# Side-chain changes in an antibody Fv against Dps

The target was Dps, a DNA-binding ferritin-like protein.

Target sequence: MIEDLVSRVFAMRNAAHLAHWSTKSYAEHKALGKFYDELIDKIDSIIEAYQGWFGLIGEVRMIVMSKKDIAEAIRTDLTWMGANRDKICKKNTMMENLIDDLMQLYSTTHYKLVNLK

Starting Fv, numbered sequentially along each chain: VH: DVQLQESGPSLVKPSQTLSLTCSVTGDSFSIKRWSWIRKFPGNRLEYMGYVDHKGDTTYNPSLKSRISITRDTSKNQYYLDLNSVTTEDTATYYCANGLLNYWGQGTLVTVSA VL: DIVLTQSPATLSVTPGNSVSLSCRASQSIIFGLHWYQQKSHESPRLLIKFISMRASGIPSRFSGSGSGTDFTLSINSVETEDFGMYFCQQSDDDPWTFGGGTKLEIK

Modelled complex:
Amino acid sequence: MIEDLVSRVFAMRNAAHLAHWSTKSYAEHKALGKFYDELIDKIDSIIEAYQGWFGLIGEVRMIVMSKKDIAEAIRTDLTWMGANRDKICKKNTMMENLIDDLMQLYSTTHYKLVNLK
Amino acid sequence: DVQLQESGPSLVKPSQTLSLTCSVTGDSFSIKRWSWIRKFPGNRLEYMGYVDHKGDTTYNPSLKSRISITRDTSKNQYYLDLNSVTTEDTATYYCANGLLNYWGQGTLVTVSA
Amino acid sequence: DIVLTQSPATLSVTPGNSVSLSCRASQSIIFGLHWYQQKSHESPRLLIKFISMRASGIPSRFSGSGSGTDFTLSINSVETEDFGMYFCQQSDDDPWTFGGGTKLEIK
Repeated sequence: MIEDLVSRVFAMRNAAHLAHWSTKSYAEHKALGKFYDELIDKIDSIIEAYQGWFGLIGEVRMIVMSKKDIAEAIRTDLTWMGANRDKICKKNTMMENLIDDLMQLYSTTHYKLVNLK
Repeated sequence: DVQLQESGPSLVKPSQTLSLTCSVTGDSFSIKRWSWIRKFPGNRLEYMGYVDHKGDTTYNPSLKSRISITRDTSKNQYYLDLNSVTTEDTATYYCANGLLNYWGQGTLVTVSA
Repeated sequence: DIVLTQSPATLSVTPGNSVSLSCRASQSIIFGLHWYQQKSHESPRLLIKFISMRASGIPSRFSGSGSGTDFTLSINSVETEDFGMYFCQQSDDDPWTFGGGTKLEIK
């Protein structure tokens, strides 16, 4: 389960970076730039905590984002994280805090992409 | 596992600076943002702003010219300064983490001559 | 700012009955909608995060639901320890904002 999260976050980070380059919206450009930068910091903290509590993670498959609309991709993975939160966190409070922080980043970024300029 | 505690004066005179300290014990690794919230008489809650683990801040625009949130990571302490207070700043002040799932006990600050 | 309007302002209930508390947002909220309980002389306590996720240690009689601008906190079979203030809060847009609260009191 944790390996699937890493796969999704890396794919999202790359998709957000490409969308950052291709967008003509200054507001989207700024929101996506901050998003993919913060993603790396957050996944690193999550994996450090996970490995400290549960041991080294297994093999991570590198995947490519299939959705072209970056805002919809963010919503999709946010929903996936919510559905799998308990399996990922294994009732560990430190993991829950870090995963919720990641979910907050997705929610705020989605809001910016669909509502603000 | 994570505990937050506010400290500071309970009485501040108008036009002075309200200064509070949040002391954090326990797990600080998973807590990346530190927030201040206040509750006015009449049960209205206001999110004041935060400082994150990189030192970046975001403030409620209603307070932006008067508020400063800072940190001392070596002491695991976070500070609120609210300048030029008036009686309308009388409230119970809370520190909390960024997701607002850990709260201090709150400290009542009265602004009175 | 996203304005959160809670209703009713006061809700009287006999223990054992079920209640629903409403939170309406001035703009759509995707996930960042949370619920807190605050009893007299206590700090707020997180009940529900991200619309429907119970916080650690929260009894299963508490549940959250909703989407768009309409959100609900449900309490099945209210217990005497549940009386107090309930607040919704949004974290989708800065500044984060709270609703005005619903007081749950014994009938």

All structures and binding effects here were model predictions, so experiments might show something different.

## The CDR1 loops

Predicted binding for heavy-chain K32R seemed level with the starting design, which remained the template, the best design so far. Lys32 had hydrogen-bonded to target Ser45, and arginine kept that bond while adding a salt bridge to target Asp41. However, it sat near the target's positive Lys42, and heavy-chain Lys54 lost its own bridge to Asp41, so gains and losses may have cancelled.

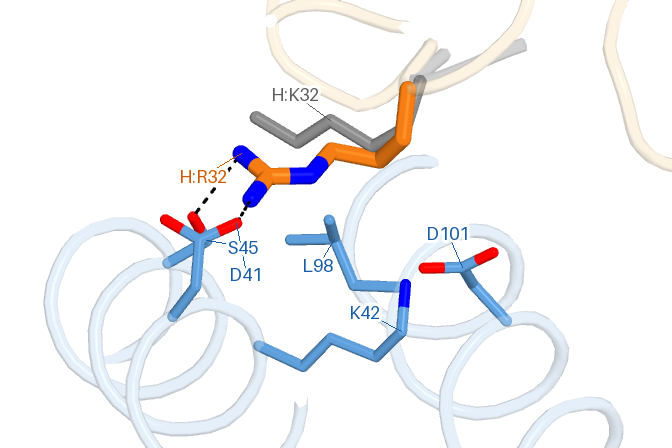
Heavy-chain K32R near target Asp41, Lys42 and Ser45, with the old side chain gray, the new one orange and target residues blue. In every panel, a dashed line is a polar contact in that particular model; the description keeps to bonds found in a majority of the models.

With heavy-chain D27T and light-chain I30V, the template was expected to remain the better binder. Heavy-chain position 27 only grazed target Met94 either way. Light-chain Ile30 had rested against target Arg75 and His110, whereas the shorter valine reached only His110. That was a plausible cause, although the changes were not separated.

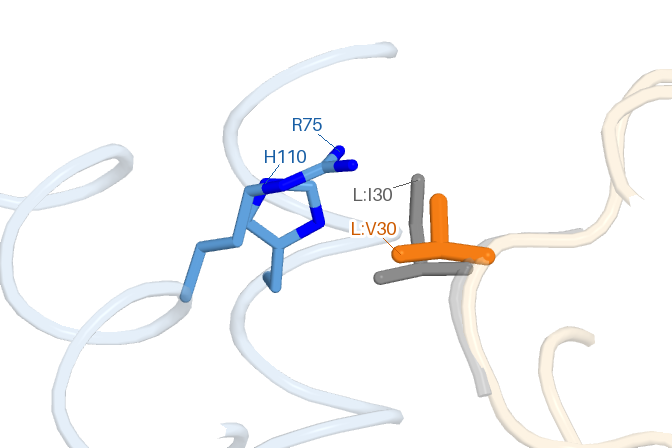
Light-chain I30V beside target Arg75 and His110.

## Light-chain CDR3 and target Gln104

The computed affinity of light-chain W96R came out ahead, and this variant became the template. Tryptophan had packed against target Gln104, which arginine hardly reached. Light-chain Phe50 also lost contact with Gln104, and light-chain Gln27 lost its hydrogen bond to target Tyr111. These losses did not explain the improvement.

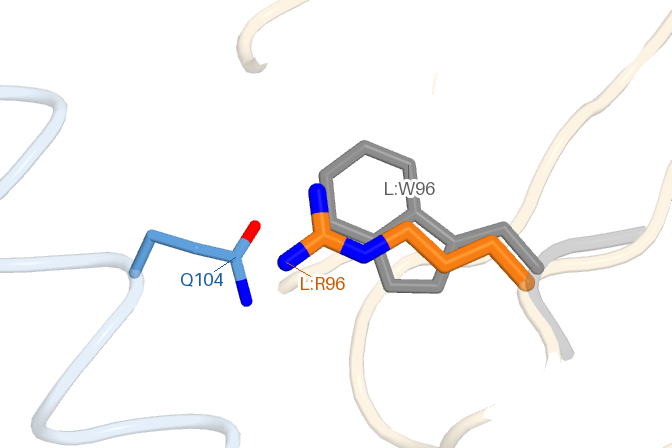
Light-chain W96R beside target Gln104.

For light-chain S91A, modelled binding was essentially unchanged, and the template was kept. Alanine gave up serine's side-chain hydrogen bond to target Gln104 but packed against it, retaining the backbone bonds to target Gln104 and Thr108. Light-chain His34 gained a bond to Gln104, perhaps compensating for the missing hydroxyl.

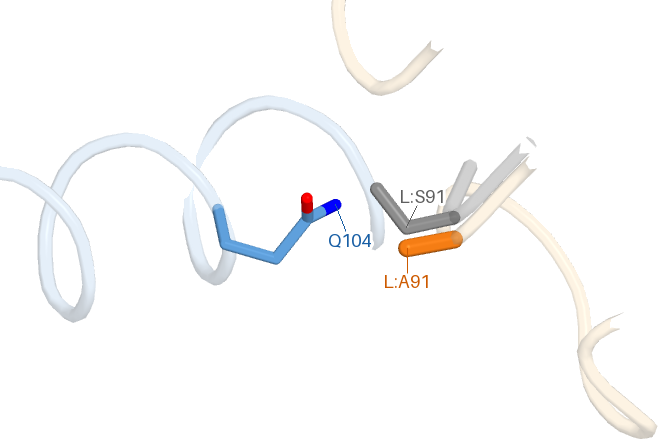
Light-chain S91A beside target Gln104.

Predicted binding for light-chain S91D with D93E was far weaker than for the template. Asp91 still hydrogen-bonded to target Gln104 but lost the backbone bond to it, while Glu93 added a hydrogen bond to target Tyr111. Farther away, heavy-chain Lys32 let go of target Ser45 and Asp101. A charge at the closely engaged position 91 may have unsettled the interface, but neither change was tried alone.

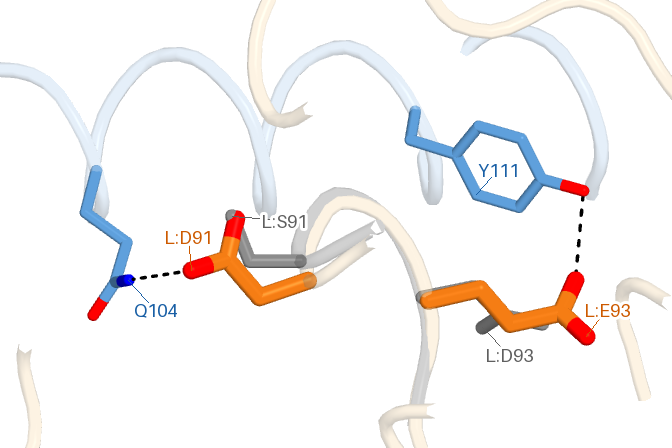
Light-chain S91D and D93E with target Gln104 and Tyr111.

## The light-chain framework and loops of both chains

With heavy-chain I31S and light-chain K49Y, the template was expected to be much the better binder. Ile31 had only brushed target Asn97, whereas Lys49, a framework residue, had formed a salt bridge with target Asp100. The variant could not be placed reliably on the target, so loss of that bridge was only a suspected cause.

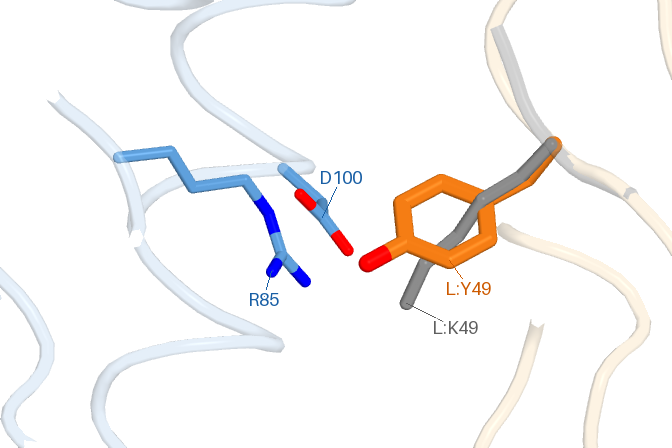
Light-chain K49Y laid onto the earlier design's pose, near target Arg85 and Asp100.

The computed affinity of heavy-chain D27Y came out about even, and the change was not kept. Aspartate had scarcely reached target Met94, and tyrosine found no lasting partner, suggesting that this position was peripheral.

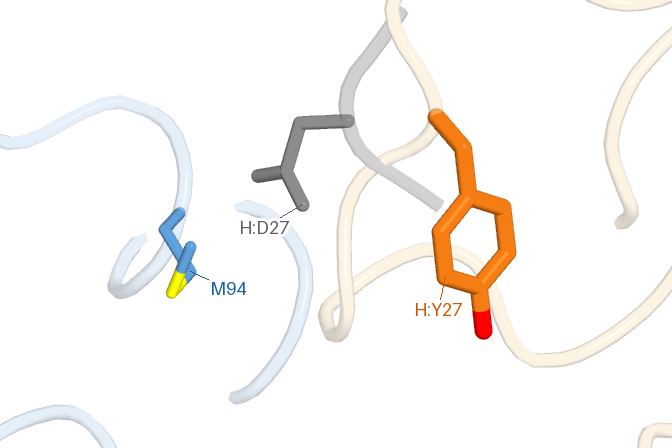
Heavy-chain D27Y near target Met94.

For light-chain D92N, predicted binding deteriorated. Both side chains hydrogen-bonded to target Ser107 and lay against target Tyr111, so the contacts offered no explanation. Because asparagine is about the same size but neutral, the negative charge may have mattered.

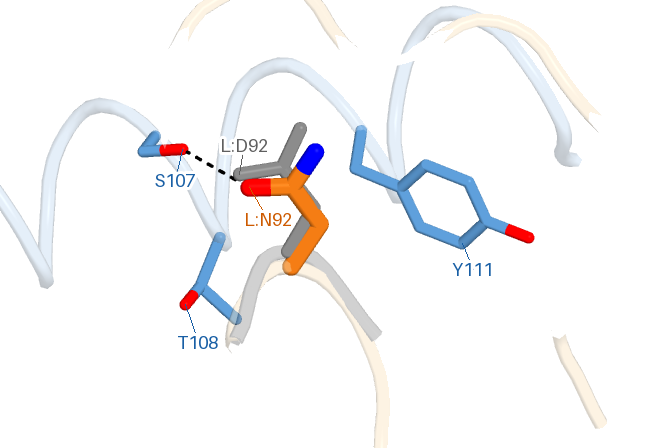
Light-chain D92N with target Ser107, Thr108 and Tyr111.

Modelled binding for heavy-chain F29W with N101K seemed level with the template, which stayed in place. Tryptophan covered target Met94 and Leu98 as phenylalanine had, trading contact with target Ser45 for Ala49. Lys101 preserved the hydrogen bond to target Asn97. The hydrophobic patch apparently accepted either aromatic ring.

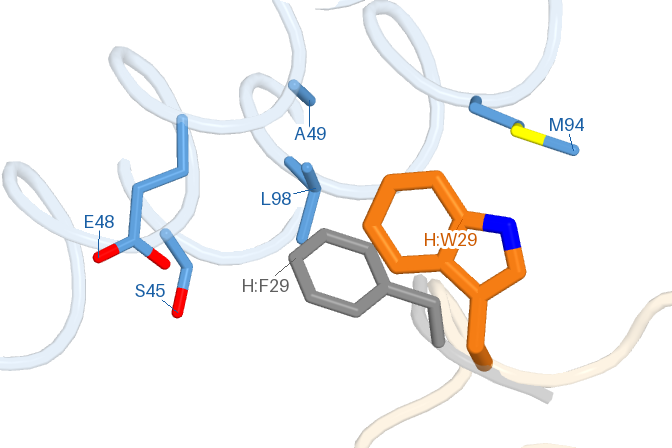
Heavy-chain F29W among target Ser45, Ala49, Met94 and Leu98.

Light-chain F50W was expected to match the template as a binder and was not carried forward. Phenylalanine had packed against target Asp100 and Met103. Tryptophan, whose ring can donate a hydrogen bond, made one to Asp100 and lay against Met103 and Gln104. Light-chain Ser91 lost its backbone bond to target Thr108, possibly offsetting the gain.

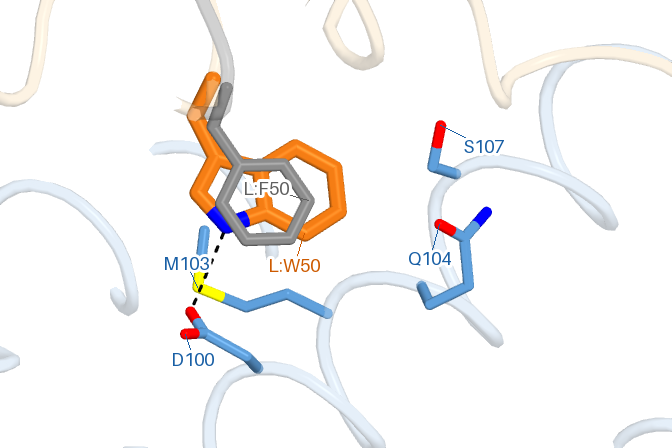
Light-chain F50W with target Asp100, Met103 and Gln104.

The computed affinity of light-chain K49N came out far behind the template's. Asparagine removed a positive charge from beside target Arg85, but reduced the salt bridge with target Asp100 to a hydrogen bond. Light-chain Ile30 and Met53 also lost packing against target Arg75 and Arg85, respectively. Together with the earlier tyrosine variant, this suggested that the bridge was worth more than the nearby repulsion cost.

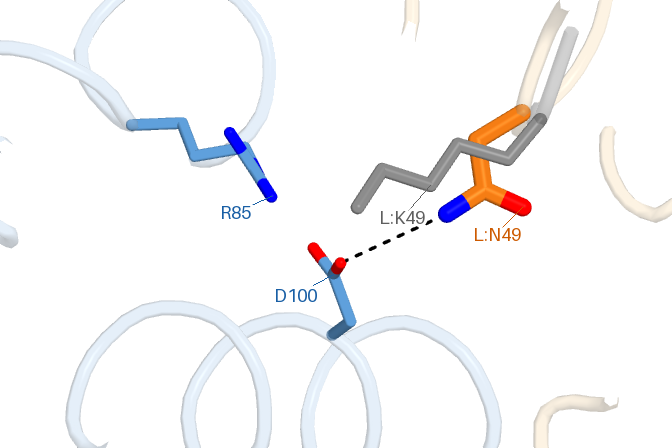
Light-chain K49N near target Arg85 and Asp100.

## Around target Asn97 and Ser107

For heavy-chain N101G, predicted binding stayed about the same, as did the choice of template. Glycine lost the hydrogen bond to target Asn97, while light-chain Gln27 and Phe50 regained contacts with target Tyr111 and Gln104. The bond from heavy-chain position 101 therefore looked dispensable.

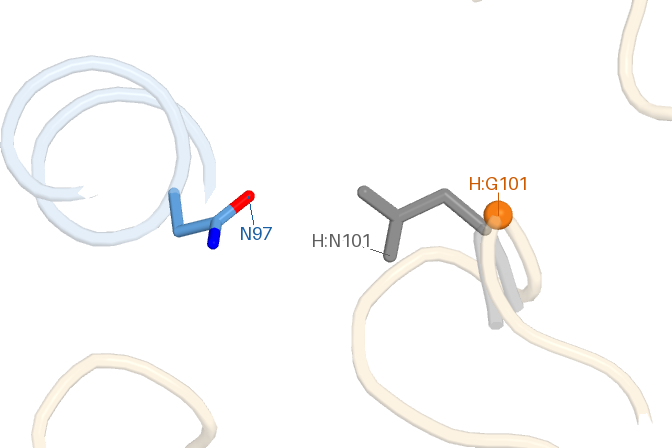
Heavy-chain N101G beside target Asn97.

Modelled binding for light-chain G32A with D92E seemed stronger, and both changes entered the template. Glycine had just grazed target Ser107, and alanine brushed target Gln104 as well. Glu92 kept aspartate's charge, its bond to Ser107 and its packing against target Tyr111. Elsewhere, heavy-chain Arg33 gained a salt bridge to target Asp101 but came close to target Lys42. A subtle shift in fit may have helped, though neither change could be credited alone.

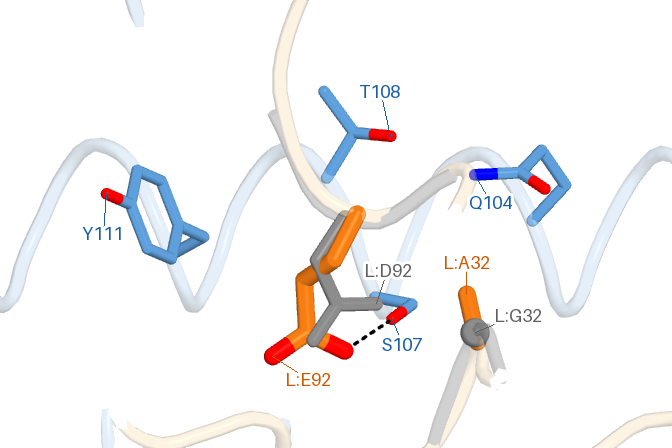
Light-chain G32A and D92E with target Gln104, Ser107 and Tyr111.

## Heavy-chain CDR1 and CDR2

Heavy-chain H53Y was expected to bind about as well as the template, which was retained. Histidine had made no stable contact, whereas tyrosine packed against target Asp41 and hydrogen-bonded to it. That extra contact was apparently not enough by itself.

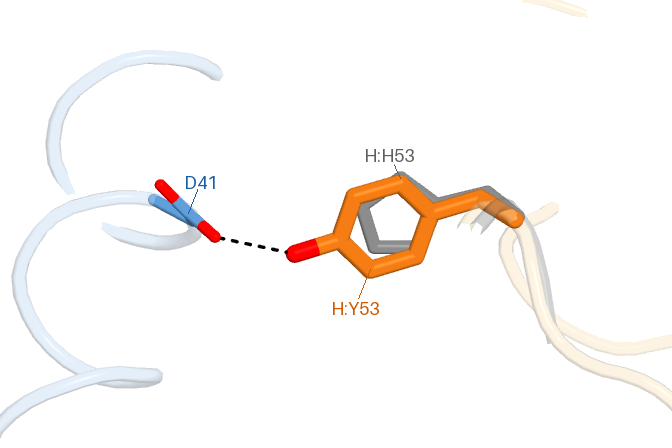
Heavy-chain H53Y beside target Asp41.

The computed affinity of heavy-chain S30N came out behind the template's. Serine had nestled against target Met94, Asn97 and Leu98, hydrogen-bonding to Asn97. Asparagine lost both interactions with Asn97, and neighbouring heavy-chain Phe29 lost contact with target Ser45. The larger side chain probably fitted this spot poorly.

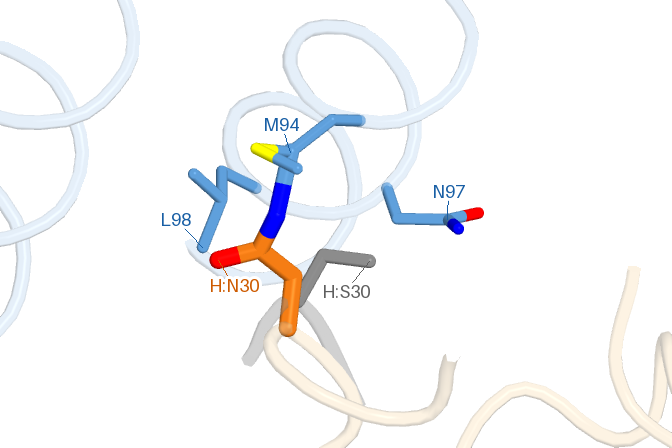
Heavy-chain S30N among target Met94, Asn97 and Leu98.

For heavy-chain R33S with H53Y, predicted binding improved, and both changes were kept. Serine made no steady contact, giving up arginine's bridge to target Asp101 but also its repulsion with target Lys42. Tyr53 again engaged target Asp41, and heavy-chain Lys54 moved its salt bridge from Asp41 to target Glu38, although heavy-chain Asp52 now sat near that same acid. Since H53Y alone had been neutral, R33S appeared necessary for the gain, either by itself or in cooperation with the tyrosine.

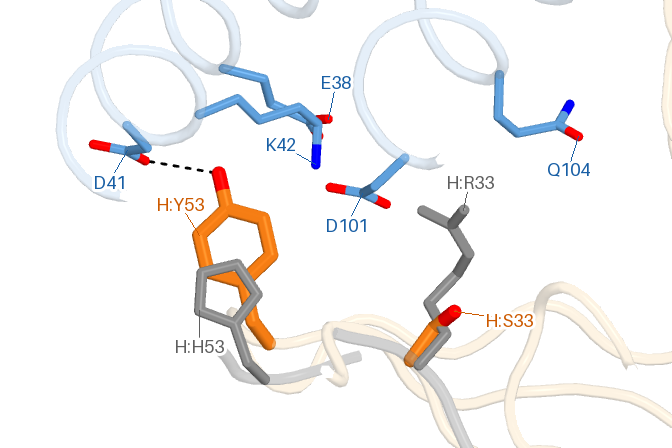
Heavy-chain R33S and H53Y with target Glu38, Asp41, Lys42 and Asp101.

## The whole interface

The best design carried heavy-chain R33S and H53Y, plus light-chain G32A, D92E and W96R. It was predicted to bind far better than the starting Fv, with a confidently modelled interface.

Final Fv: VH: DVQLQESGPSLVKPSQTLSLTCSVTGDSFSIKSWSWIRKFPGNRLEYMGYVDYKGDTTYNPSLKSRISITRDTSKNQYYLDLNSVTTEDTATYYCANGLLNYWGQGTLVTVSA VL: DIVLTQSPATLSVTPGNSVSLSCRASQSIIFALHWYQQKSHESPRLLIKFISMRASGIPSRFSGSGSGTDFTLSINSVETEDFGMYFCQQSEDDPRTFGGGTKLEIK

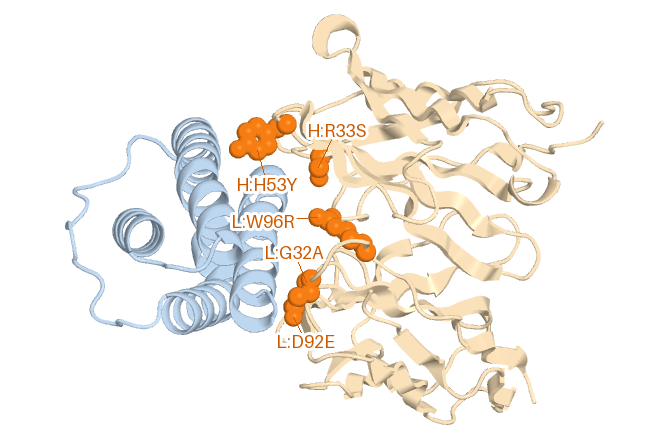
The final complex, with the target pale blue, the binder pale orange and side chains that differ from the start as orange spheres.

On the light chain, the predictions most clearly favored lysine at position 49, paired with target Asp100. They also favored an acid at 92, facing target Ser107 and Tyr111, and a small neutral residue at 91, with its backbone bonded to target Gln104. Either aromatic tried at 50 served against target Met103. Arginine was preferred to tryptophan at 96 for unclear reasons, and isoleucine at 30 was tentatively preferred against target Arg75 and His110.

On the heavy chain, they favored a small hydrogen-bonding serine at 30 for target Asn97, beside an aromatic at 29 on target Met94 and Leu98. Serine at 33 did well together with tyrosine at 53, facing target Asp41. Positions 27 and 101 looked tolerant. Heavy-chain Leu99 and Tyr102 and light-chain Phe31 supplied packing in both the starting and final designs, but were never varied.

The predictions argued against replacing light-chain Lys49, neutralizing light-chain position 92, combining light-chain S91D with D93E, or enlarging heavy-chain Ser30. They also gave little reward for a bigger ring or an extra hydrogen bond alone.